A nanobody against a restriction endonuclease from unclassified Eubacteriales

The starting design is a 119-residue nanobody that sits on a largely helical face of a restriction endonuclease from unclassified Eubacteriales, with CDR2 making most of the contact. The target sequence may be just one domain of the enzyme.

Target: MDGREFERFCAMLLQKNGFTKVQLTQASGDQGVDILAEKGGVQYAIQCKCYSSDLGNTPVQEVNAGRMIYGRHVGVVMTNRYFTRGAKEAAAQTNVLLWDRDTMKDFMRNI

Starting nanobody: QVQLVESGGGLVQAGGSLRLSCAASGSISVLSRMGWYRQAPGKQRELVAAIMYLDFTKYADSVKGRFTISRDNAKNTVYLQMNSLKPGDTAVYYCNLKRIGGPSDIDYWGQGTQVTVSS

This is the structural model for those sequences.
């Protein structure tokens, strides 16, 4: 599974859900950020993870650092999987949102 | 250009099962949705089931729990397993491929295959 394909899919979902200025970063996930986007005046830095298992806290820490480098208001970890308790606890102590598979399914409601 | 070749339709008694297949030719991207629509006489064509990248699926309420859509990426083929068929499922079933990701969606359609469920 090509991680760049997952990133393109996520970017499309954002565009279909009212996000603007949706941009993919460098192919290697520059500074732990794969997508930059805006909605309602809020600037997002998004890390996309297509895994076969649930995500721990590491992606949360990565995107939080990356959002600060990109000067964004909010970080996001977006995944086709779910998050562990540790990931949820880490996100609660940062400006990071967790968008799991159920969130992705909601984004597809109008597709 | 994409061409869609459907198979698996036919006549079946209520409560029975059928499996529809749709083989796609041409280039298929992760920004594509494949699925099945149906149209009964005097009714509008309606979405039955769709499948997207990473097996995200969507079903009409009337078929949830009875129909299952699946995909064989190696064969560029989608399947619709139809169980517990009812006379109300009688329709022409059309395979659909929708390209999503450009400024407008682009739809490709198969020729349709008849499913008839007798009481």
């Amino acid at each position: 599974m090509d991680g760049r394909e997952f990133e393109r899919f996520c970017a499309m979902l954002l565009q279909k859900n009212g996000f603007t200025k949706v941009q993919l970063t460098q192919a290697s996930g520059d500074q732990g950020v794969d997508i930059l986007a805006e909605k309602g005046g809020v600037q997002y830095a998004i890390q996309c993870k297509c895994y076969s298992s649930d995500l721990g806290n590491t992606p949360v820490q990565e995107v939080n650092a990356g959002r600060m480098i990109y000067g964004r208001h909010v970080g996001v970890v977006m995944t086709n999987r779910y998050f562990t308790r540790g990931a949820k606890e880490a996100a609660a102590q940062t400006n990071v949102l967790l968008w799991d598979r159920d969130t992705m399914k909601d984004f597809m409601r109008n597709i | 250009q994409v061409q869609l070749v459907e198979s698996g339709g036919g006549l079946v008694q209520a409560g029975g099962s059928l499996r529809l297949s749709c083989a796609a030719s041409g280039s298929i991207s992760v920004l594509s949705r494949m699925g099945w629509y149906r149209q009964a006489p005097g009714k509008q064509r309606e979405l039955v089931a769709a499948i997207m990248y990473l097996d995200f699926t969507k079903y009409a309420d009337s078929v949830k729990g009875r129909f299952t859509i699946s995909r064989d990426n190696a064969k560029n083929t989608v399947y619709l397993q139809m169980n517990s068929l009812k006379p109300g499922d009688t329709a022409v079933y059309y395979c659909n491929l929708k390209r999503i990701g450009g400024p407008s969606d682009i739809d490709y359609w198969g020729q349709g295959t008849q499913v008839t469920v007798s009481s």

Numbering runs sequentially along each chain, without an antibody scheme. All the structures and binding effects described here come from computational prediction, not from laboratory measurement.

In CDR2, the binder's M52, Y53, L54 and F56 cover a mostly hydrophobic patch around the target's F6, F9, M104 and M108, while K58 hydrogen-bonds to the target's C-terminal backbone. From CDR1, V30 touches the target's E5 and L31 its F9 and M12. From CDR3, I100 meets the target's M12 and D105 forms a salt bridge with its K16. Each candidate is made from, and compared with, the parent sequence, meaning the best design so far.

1. The first candidate is Y53→F/G102→I. The binder's Y53 lies against the target's E5, F6 and F9 and hydrogen-bonds to the F6 backbone; G102 has no steady contact. From the model, it would seem that the pair leaves affinity lower. I102 reaches the target's Q15 and K16 and F53 adds M1, but the hydrogen bond goes with the hydroxyl, and the binder's M52 and F56 both lose the target's F9. Those losses may outweigh the gains, and the parent sequence stays.

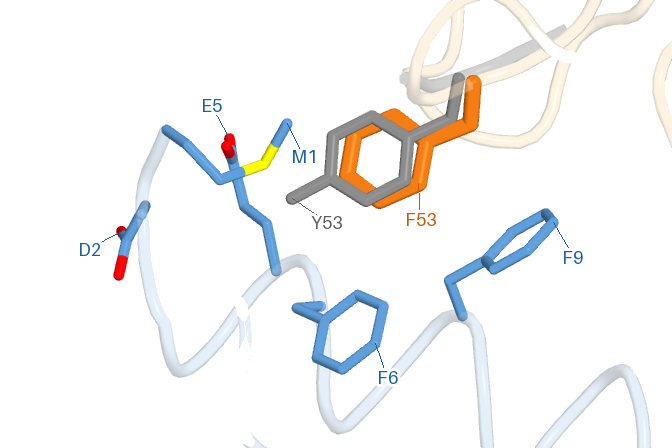
Y53→F beside the target's M1, E5, F6 and F9, with the old side chain gray, the new one orange and target residues blue. Throughout, dashed lines are the polar contacts of just the one model drawn; the description keeps to bonds found in a majority of the models.

2. Next comes L54→K/F56→L. L54 touches the target's M1, F6, C50 and N80, and F56 spans its F9, R101, M104, K105 and M108. On this prediction, the replacements would make binding much weaker. The model finds no reliable placement, so there are no new contacts to inspect. Leucine probably cannot cover what the ring did, though the lysine could also contribute.

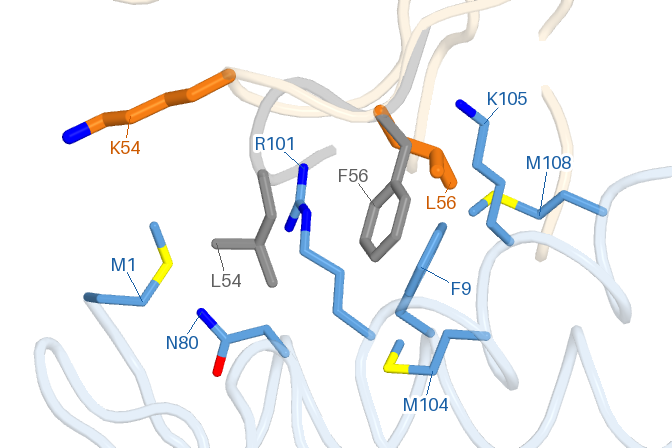
L54→K/F56→L, overlaid on the parent's pose, near the target's M1, F9, R101, M104 and M108.

3. V30→I/Y53→F enlarges the valine that touches the target's E5 and removes the hydroxyl that bonds to its F6 backbone. Predicted binding deteriorates sharply, and the docking becomes uncertain. Y53→F did less harm alongside G102→I, so either the bulkier I30 fits poorly or F53 needs support from elsewhere.

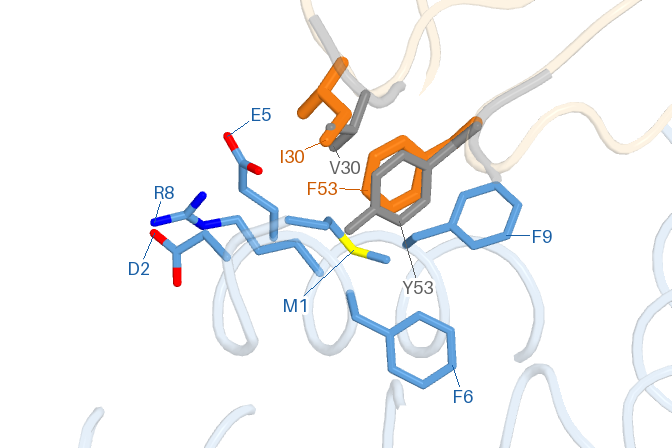
V30→I/Y53→F with the target's E5, F6, R8 and F9.

4. D55→S/F56→L alters an aspartate that only grazes the target's R101, along with the ring lying between its F9 and the R101–M108 stretch. With these replacements, computed affinity falls steeply, and no convincing complex forms. The change shared with candidate 2 is F56→L, which casts suspicion on losing the ring without isolating it.

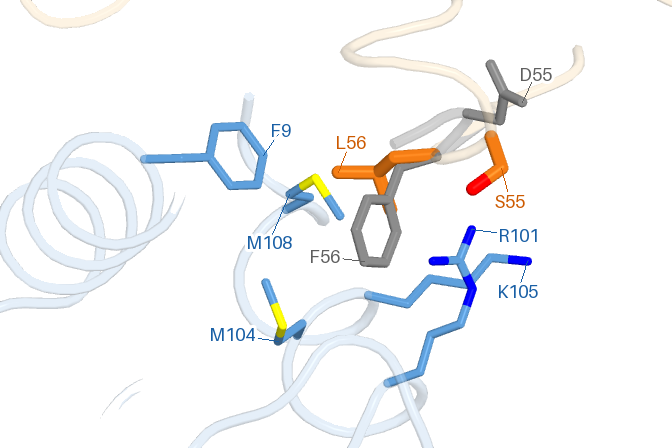
D55→S/F56→L, superimposed on the parent's pose, with the target's F9, R101, M104, K105 and M108.

5. This candidate is L54→F/D55→Q/K58→I/G101→I. L54 sits by the target's F6 and C50, D55 skims R101, K58 bonds to the backbone of R109 and I111, and the binder's G101 has no steady partner. When all four are introduced, the modelled complex is far weaker, with no dependable pose. Isoleucine cannot make the lysine's side-chain hydrogen bonds, but any of the four could be responsible, so the starting design remains the parent sequence.

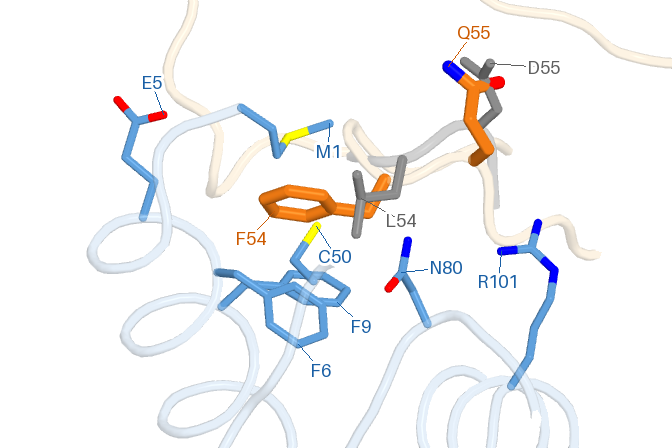
L54→F and D55→Q among the target's M1, F6, C50, N80 and R101.

6. M52→I/Y53→F/L54→R/G102→I changes three CDR2 residues that together cover the target's F6, F9, C50, M108 and I111, plus the contact-free glycine in CDR3. It would seem that this set leaves predicted affinity higher, and it becomes the parent sequence. I52 keeps the target's F9 and M108, F53 takes over C50, R54 touches only M1, and I102 meets Q15 and K16. The binder's D55 now forms a salt bridge and a backbone hydrogen bond with the target's R101. Since candidate 1 had the same F53 and I102, the difference lies with I52, R54 or both, perhaps because they let the loop settle differently.

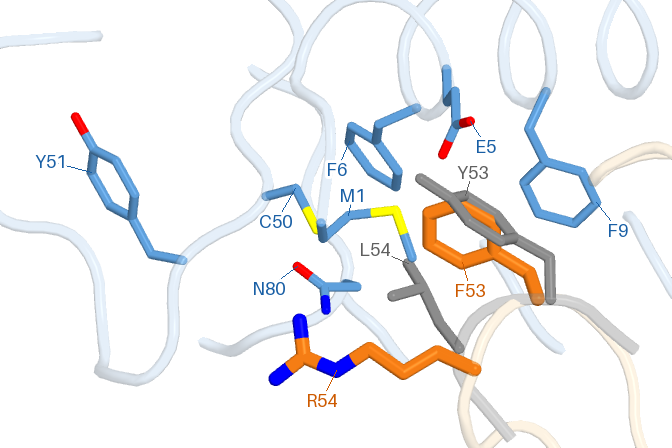
Y53→F and L54→R near the target's M1, F6, F9, C50 and N80.

7. F53→Y/R54→L/I102→A/S104→G restores two starting residues by the target's M1 and F6, trims the isoleucine on its Q15 and K16, and removes a serine that brushes K16. On this prediction, binding would be weaker. Y53 and L54 recover their original contacts, but D55 loses its salt bridge to the target's R101, and neither A102 nor G104 holds the target. That bridge and the CDR3 packing plausibly matter more than what is regained.

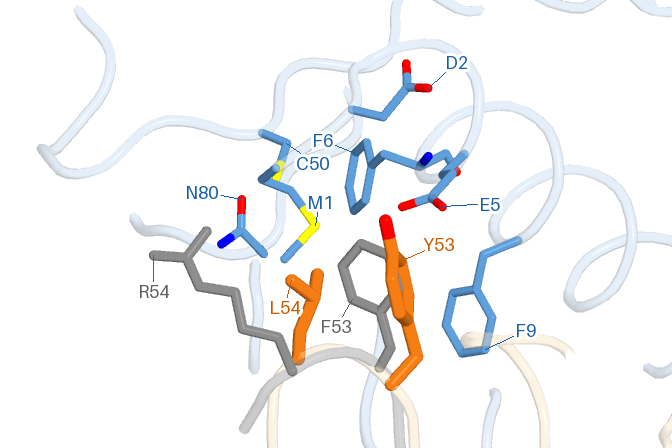
F53→Y and R54→L with the target's M1, E5, F6, F9, C50 and N80.

8. In R33→K/G101→R, the binder's R33 rests against the target's terminal I111, and G101 makes a backbone hydrogen bond to K16. Computed binding remains comparable, so the parent sequence is kept. K33 adds a hydrogen bond to the I111 backbone, while the new arginine simply retains the bond to K16. A main-chain contact needs no particular side chain, which may explain the tolerance.

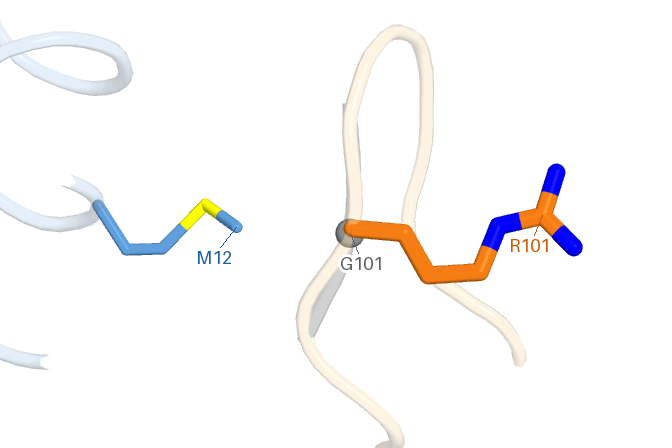
G101→R beside the target's M12.

9. F53→Y/R54→E/F56→L/D105→N changes both CDR2 rings on the hydrophobic patch, the arginine by the target's M1 and the aspartate paired with its K16. With this set, predicted affinity drops a long way, and the binder cannot be placed with confidence. Asparagine cannot form the salt bridge and F56 is gone again, so there are several plausible causes.

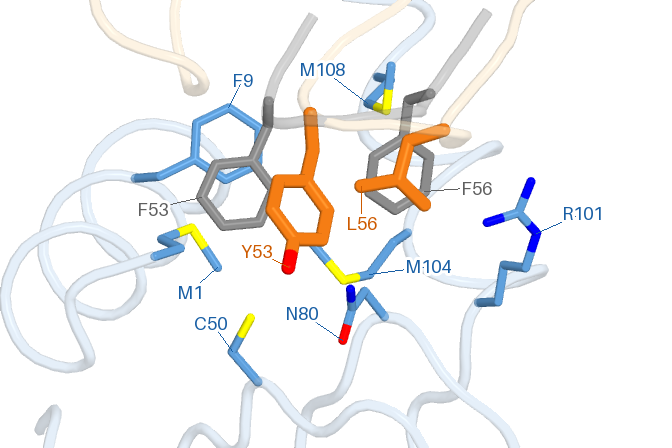
F53→Y and F56→L near the target's M1, F9, C50, R101, M104 and M108.

10. The replacements here are F53→M/I100→Y. F53 covers the target's M1, F6, F9 and C50, and I100 touches its M12, K16 and I111. When they are introduced, the modelled complex is about as tight as before, and neither is adopted. M53 keeps all but C50, Y100 keeps M12 and I111, and the binder's L31 slips off M12. A large, flexible hydrophobe can apparently stand in for the ring at 53.

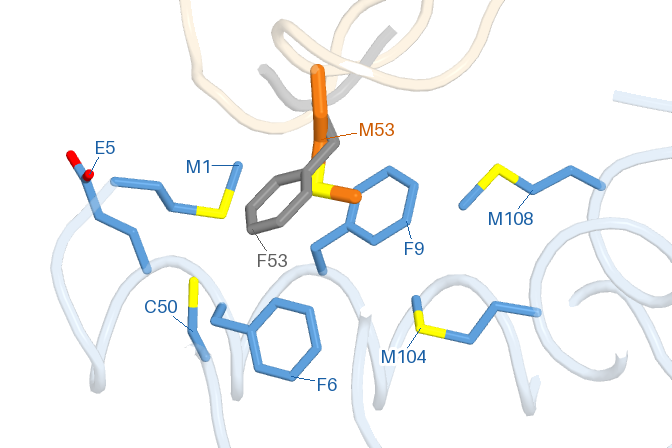
F53→M against the target's M1, F6, F9 and C50.

11. F53→E/D55→P/F56→Y/G101→S alters the two rings on the patch, the aspartate bridged to the target's R101 and the glycine bonded to its K16. By the calculation, it would seem that affinity ends up far lower, and no trustworthy pose emerges. A carboxylate against the target's F6 and F9 is probably costly, and proline both removes the salt bridge and constrains the loop.

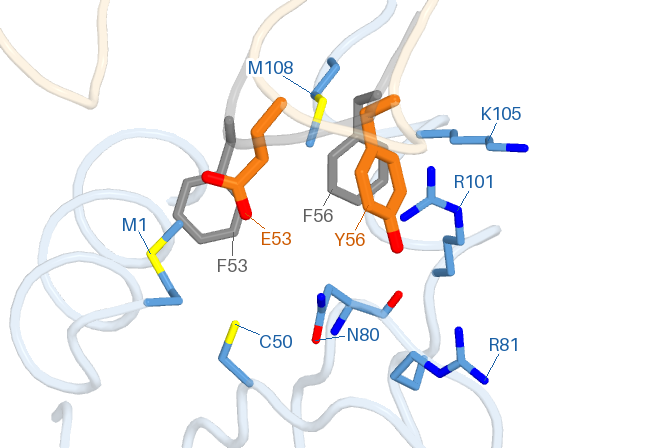
F53→E and F56→Y, laid onto the parent's pose, near the target's M1, C50, N80, R101 and M108.

12. I52→V/F53→S shrinks two neighbours that share the target's F9, with I52 also touching M108 and F53 also touching M1, F6 and C50. On this prediction, binding would be much weaker, and the model no longer settles on a complex. The likely reason is that too little nonpolar surface remains to cover the patch.

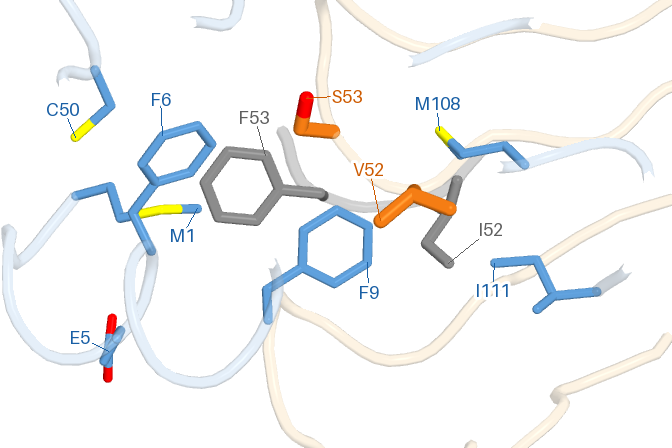
I52→V/F53→S with the target's M1, F6, F9, C50 and M108.

13. In L31→I/T57→E, L31 lies on the target's F9 and M12, whereas T57 has no lasting contact. Predicted binding improves, and both replacements enter the parent sequence. I31 trades the target's M12 for R8, the binder's F56 picks up F9, F53 gains E5, and D55 bonds to N80; R54 lets go of M1, and K58 loses a bond to M108. E57 makes no steady contact, so the gain may reflect a small reseating around F9, or a general attraction to the target's nearby basic residues.

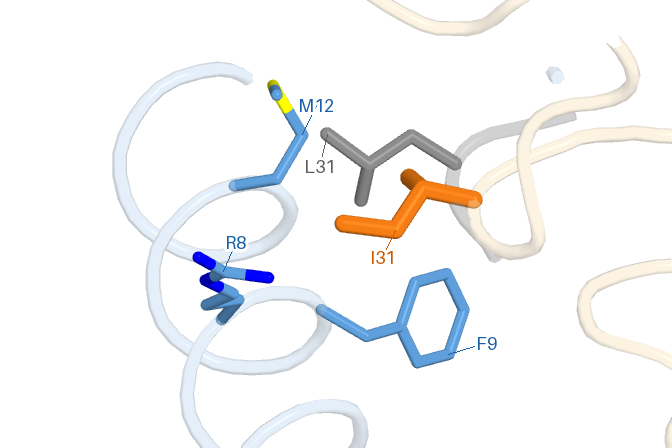
L31→I beside the target's R8, F9 and M12.

14. Next is R33→K/D55→I. R33 touches the target's I111, while D55 contacts its M1, hydrogen-bonds to N80 and holds R101 through both a salt bridge and a backbone bond. With this pair, computed affinity rises, giving a new parent sequence. I55 leans on N80 and keeps the backbone bond, and E57 takes over the salt bridge to R101. The binder's K33 bonds to the I111 backbone, and K98 also reaches that residue as I52 leaves it. K33 brought no clear gain in candidate 8, which hints that the benefit comes from I55 adding packing while E57 supplies the charge.

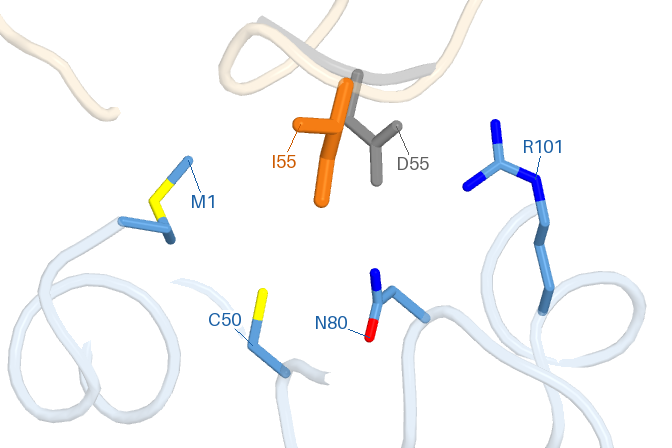
D55→I with the target's M1, C50, N80 and R101.

15. K33→N/F53→T/G101→D/S104→A changes the lysine bonded to the target's I111, the ring on its M1, E5, F6 and F9, and two CDR3 residues by its K16. When these are introduced, the predicted complex is far weaker. N33 hardly reaches I111, T53 keeps only M1 and F9, and A104 makes no steady contact, though D101 retains the backbone bond. Thinner packing at 53 and the lost bond at 33 are the likely costs, and new contacts from I55 to the target's F6 and from E57 to its K105 do not compensate.

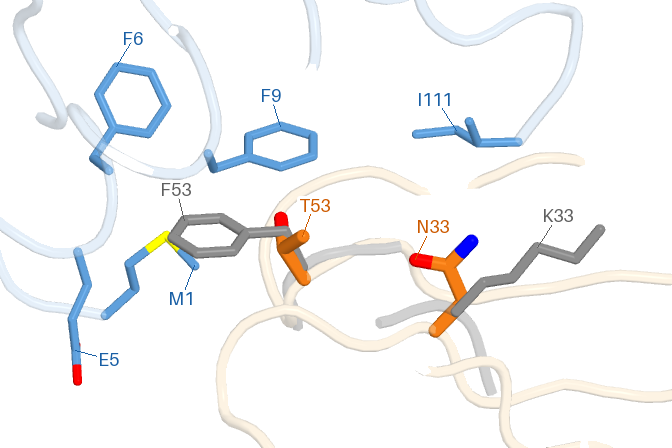
K33→N and F53→T with the target's M1, E5, F6, F9 and I111.

16. In I55→A/F56→Y, both original residues touch the target's N80, and F56 also spans its F9, R101, M104, K105 and M108. It would seem that the pair leaves modelled affinity much lower. A55 keeps only its backbone bond, Y56 loses N80 and M104, and the salt bridge from E57 to R101 disappears. The hydroxyl may be unwelcome in this largely nonpolar site, although the smaller residue at 55 could share the blame.

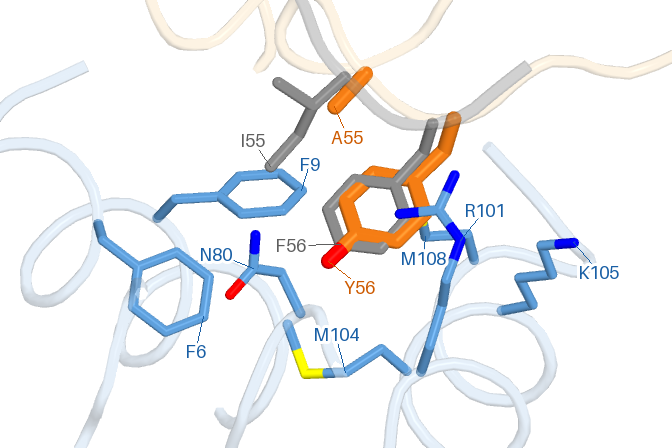
I55→A/F56→Y among the target's F9, N80, R101, M104, K105 and M108.

17. F56→M/E57→G replaces that same ring and the glutamate paired with the target's R101. On this prediction, binding would be far weaker, with no credible docked arrangement. Glycine removes the charge and may loosen the loop, while methionine probably fails to reproduce the ring's broad, flat surface. The parent sequence is unchanged.

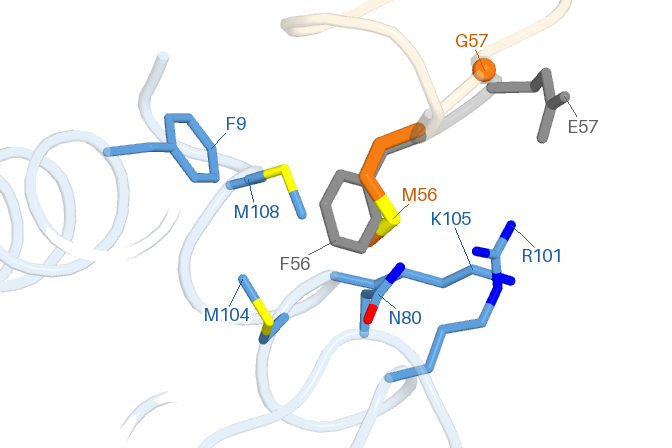
F56→M/E57→G near the target's F9, N80, R101, M104, K105 and M108.

The best design is candidate 14, which carries L31→I/R33→K/M52→I/Y53→F/L54→R/D55→I/T57→E/G102→I. It is predicted to bind far better than the starting design, and its interface is modelled with confidence.

Final nanobody: QVQLVESGGGLVQAGGSLRLSCAASGSISVISKMGWYRQAPGKQRELVAAIIFRIFEKYADSVKGRFTISRDNAKNTVYLQMNSLKPGDTAVYYCNLKRIGIPSDIDYWGQGTQVTVSS

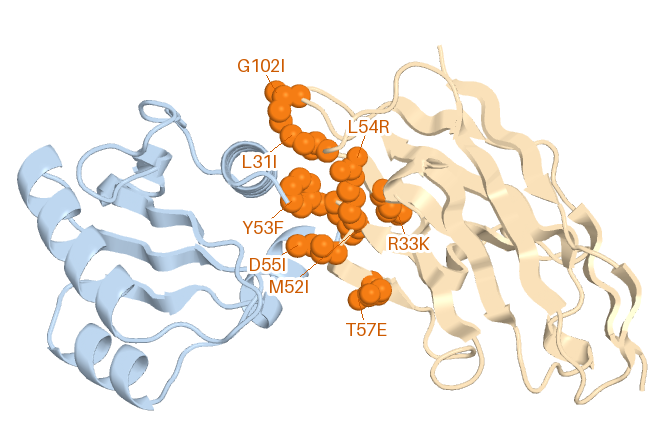
The final complex, with the target pale blue, the binder pale orange and the side chains that differ from the start as orange spheres.

For this target, the predictions favor a hydrophobic CDR2 spread over its F6, F9, M104 and M108. Phenylalanine at binder position 56 is the most consistent preference: every candidate with leucine, tyrosine or methionine there fares far worse, although each carries other replacements too. Position 53 suits a large hydrophobe, with phenylalanine in the best design and methionine apparently tolerated. Isoleucines at 31, 52 and 55 extend the packing, and arginine at 54 is accepted beside the target's M1.

Around that core, the models favor an acidic partner for the target's R101, supplied by E57 when 55 is isoleucine, and lysines at 33 and 58 to bond to the target's C-terminal backbone. In CDR3, they favor I102 against the target's M12, Q15 and K16, with D105 pairing with K16. The changes to avoid, on these predictions, are replacing F56, putting a small polar or acidic residue at 53, and stripping R101 of its acidic partner. Because the replacements all come in groups, these preferences are best carried over in combination.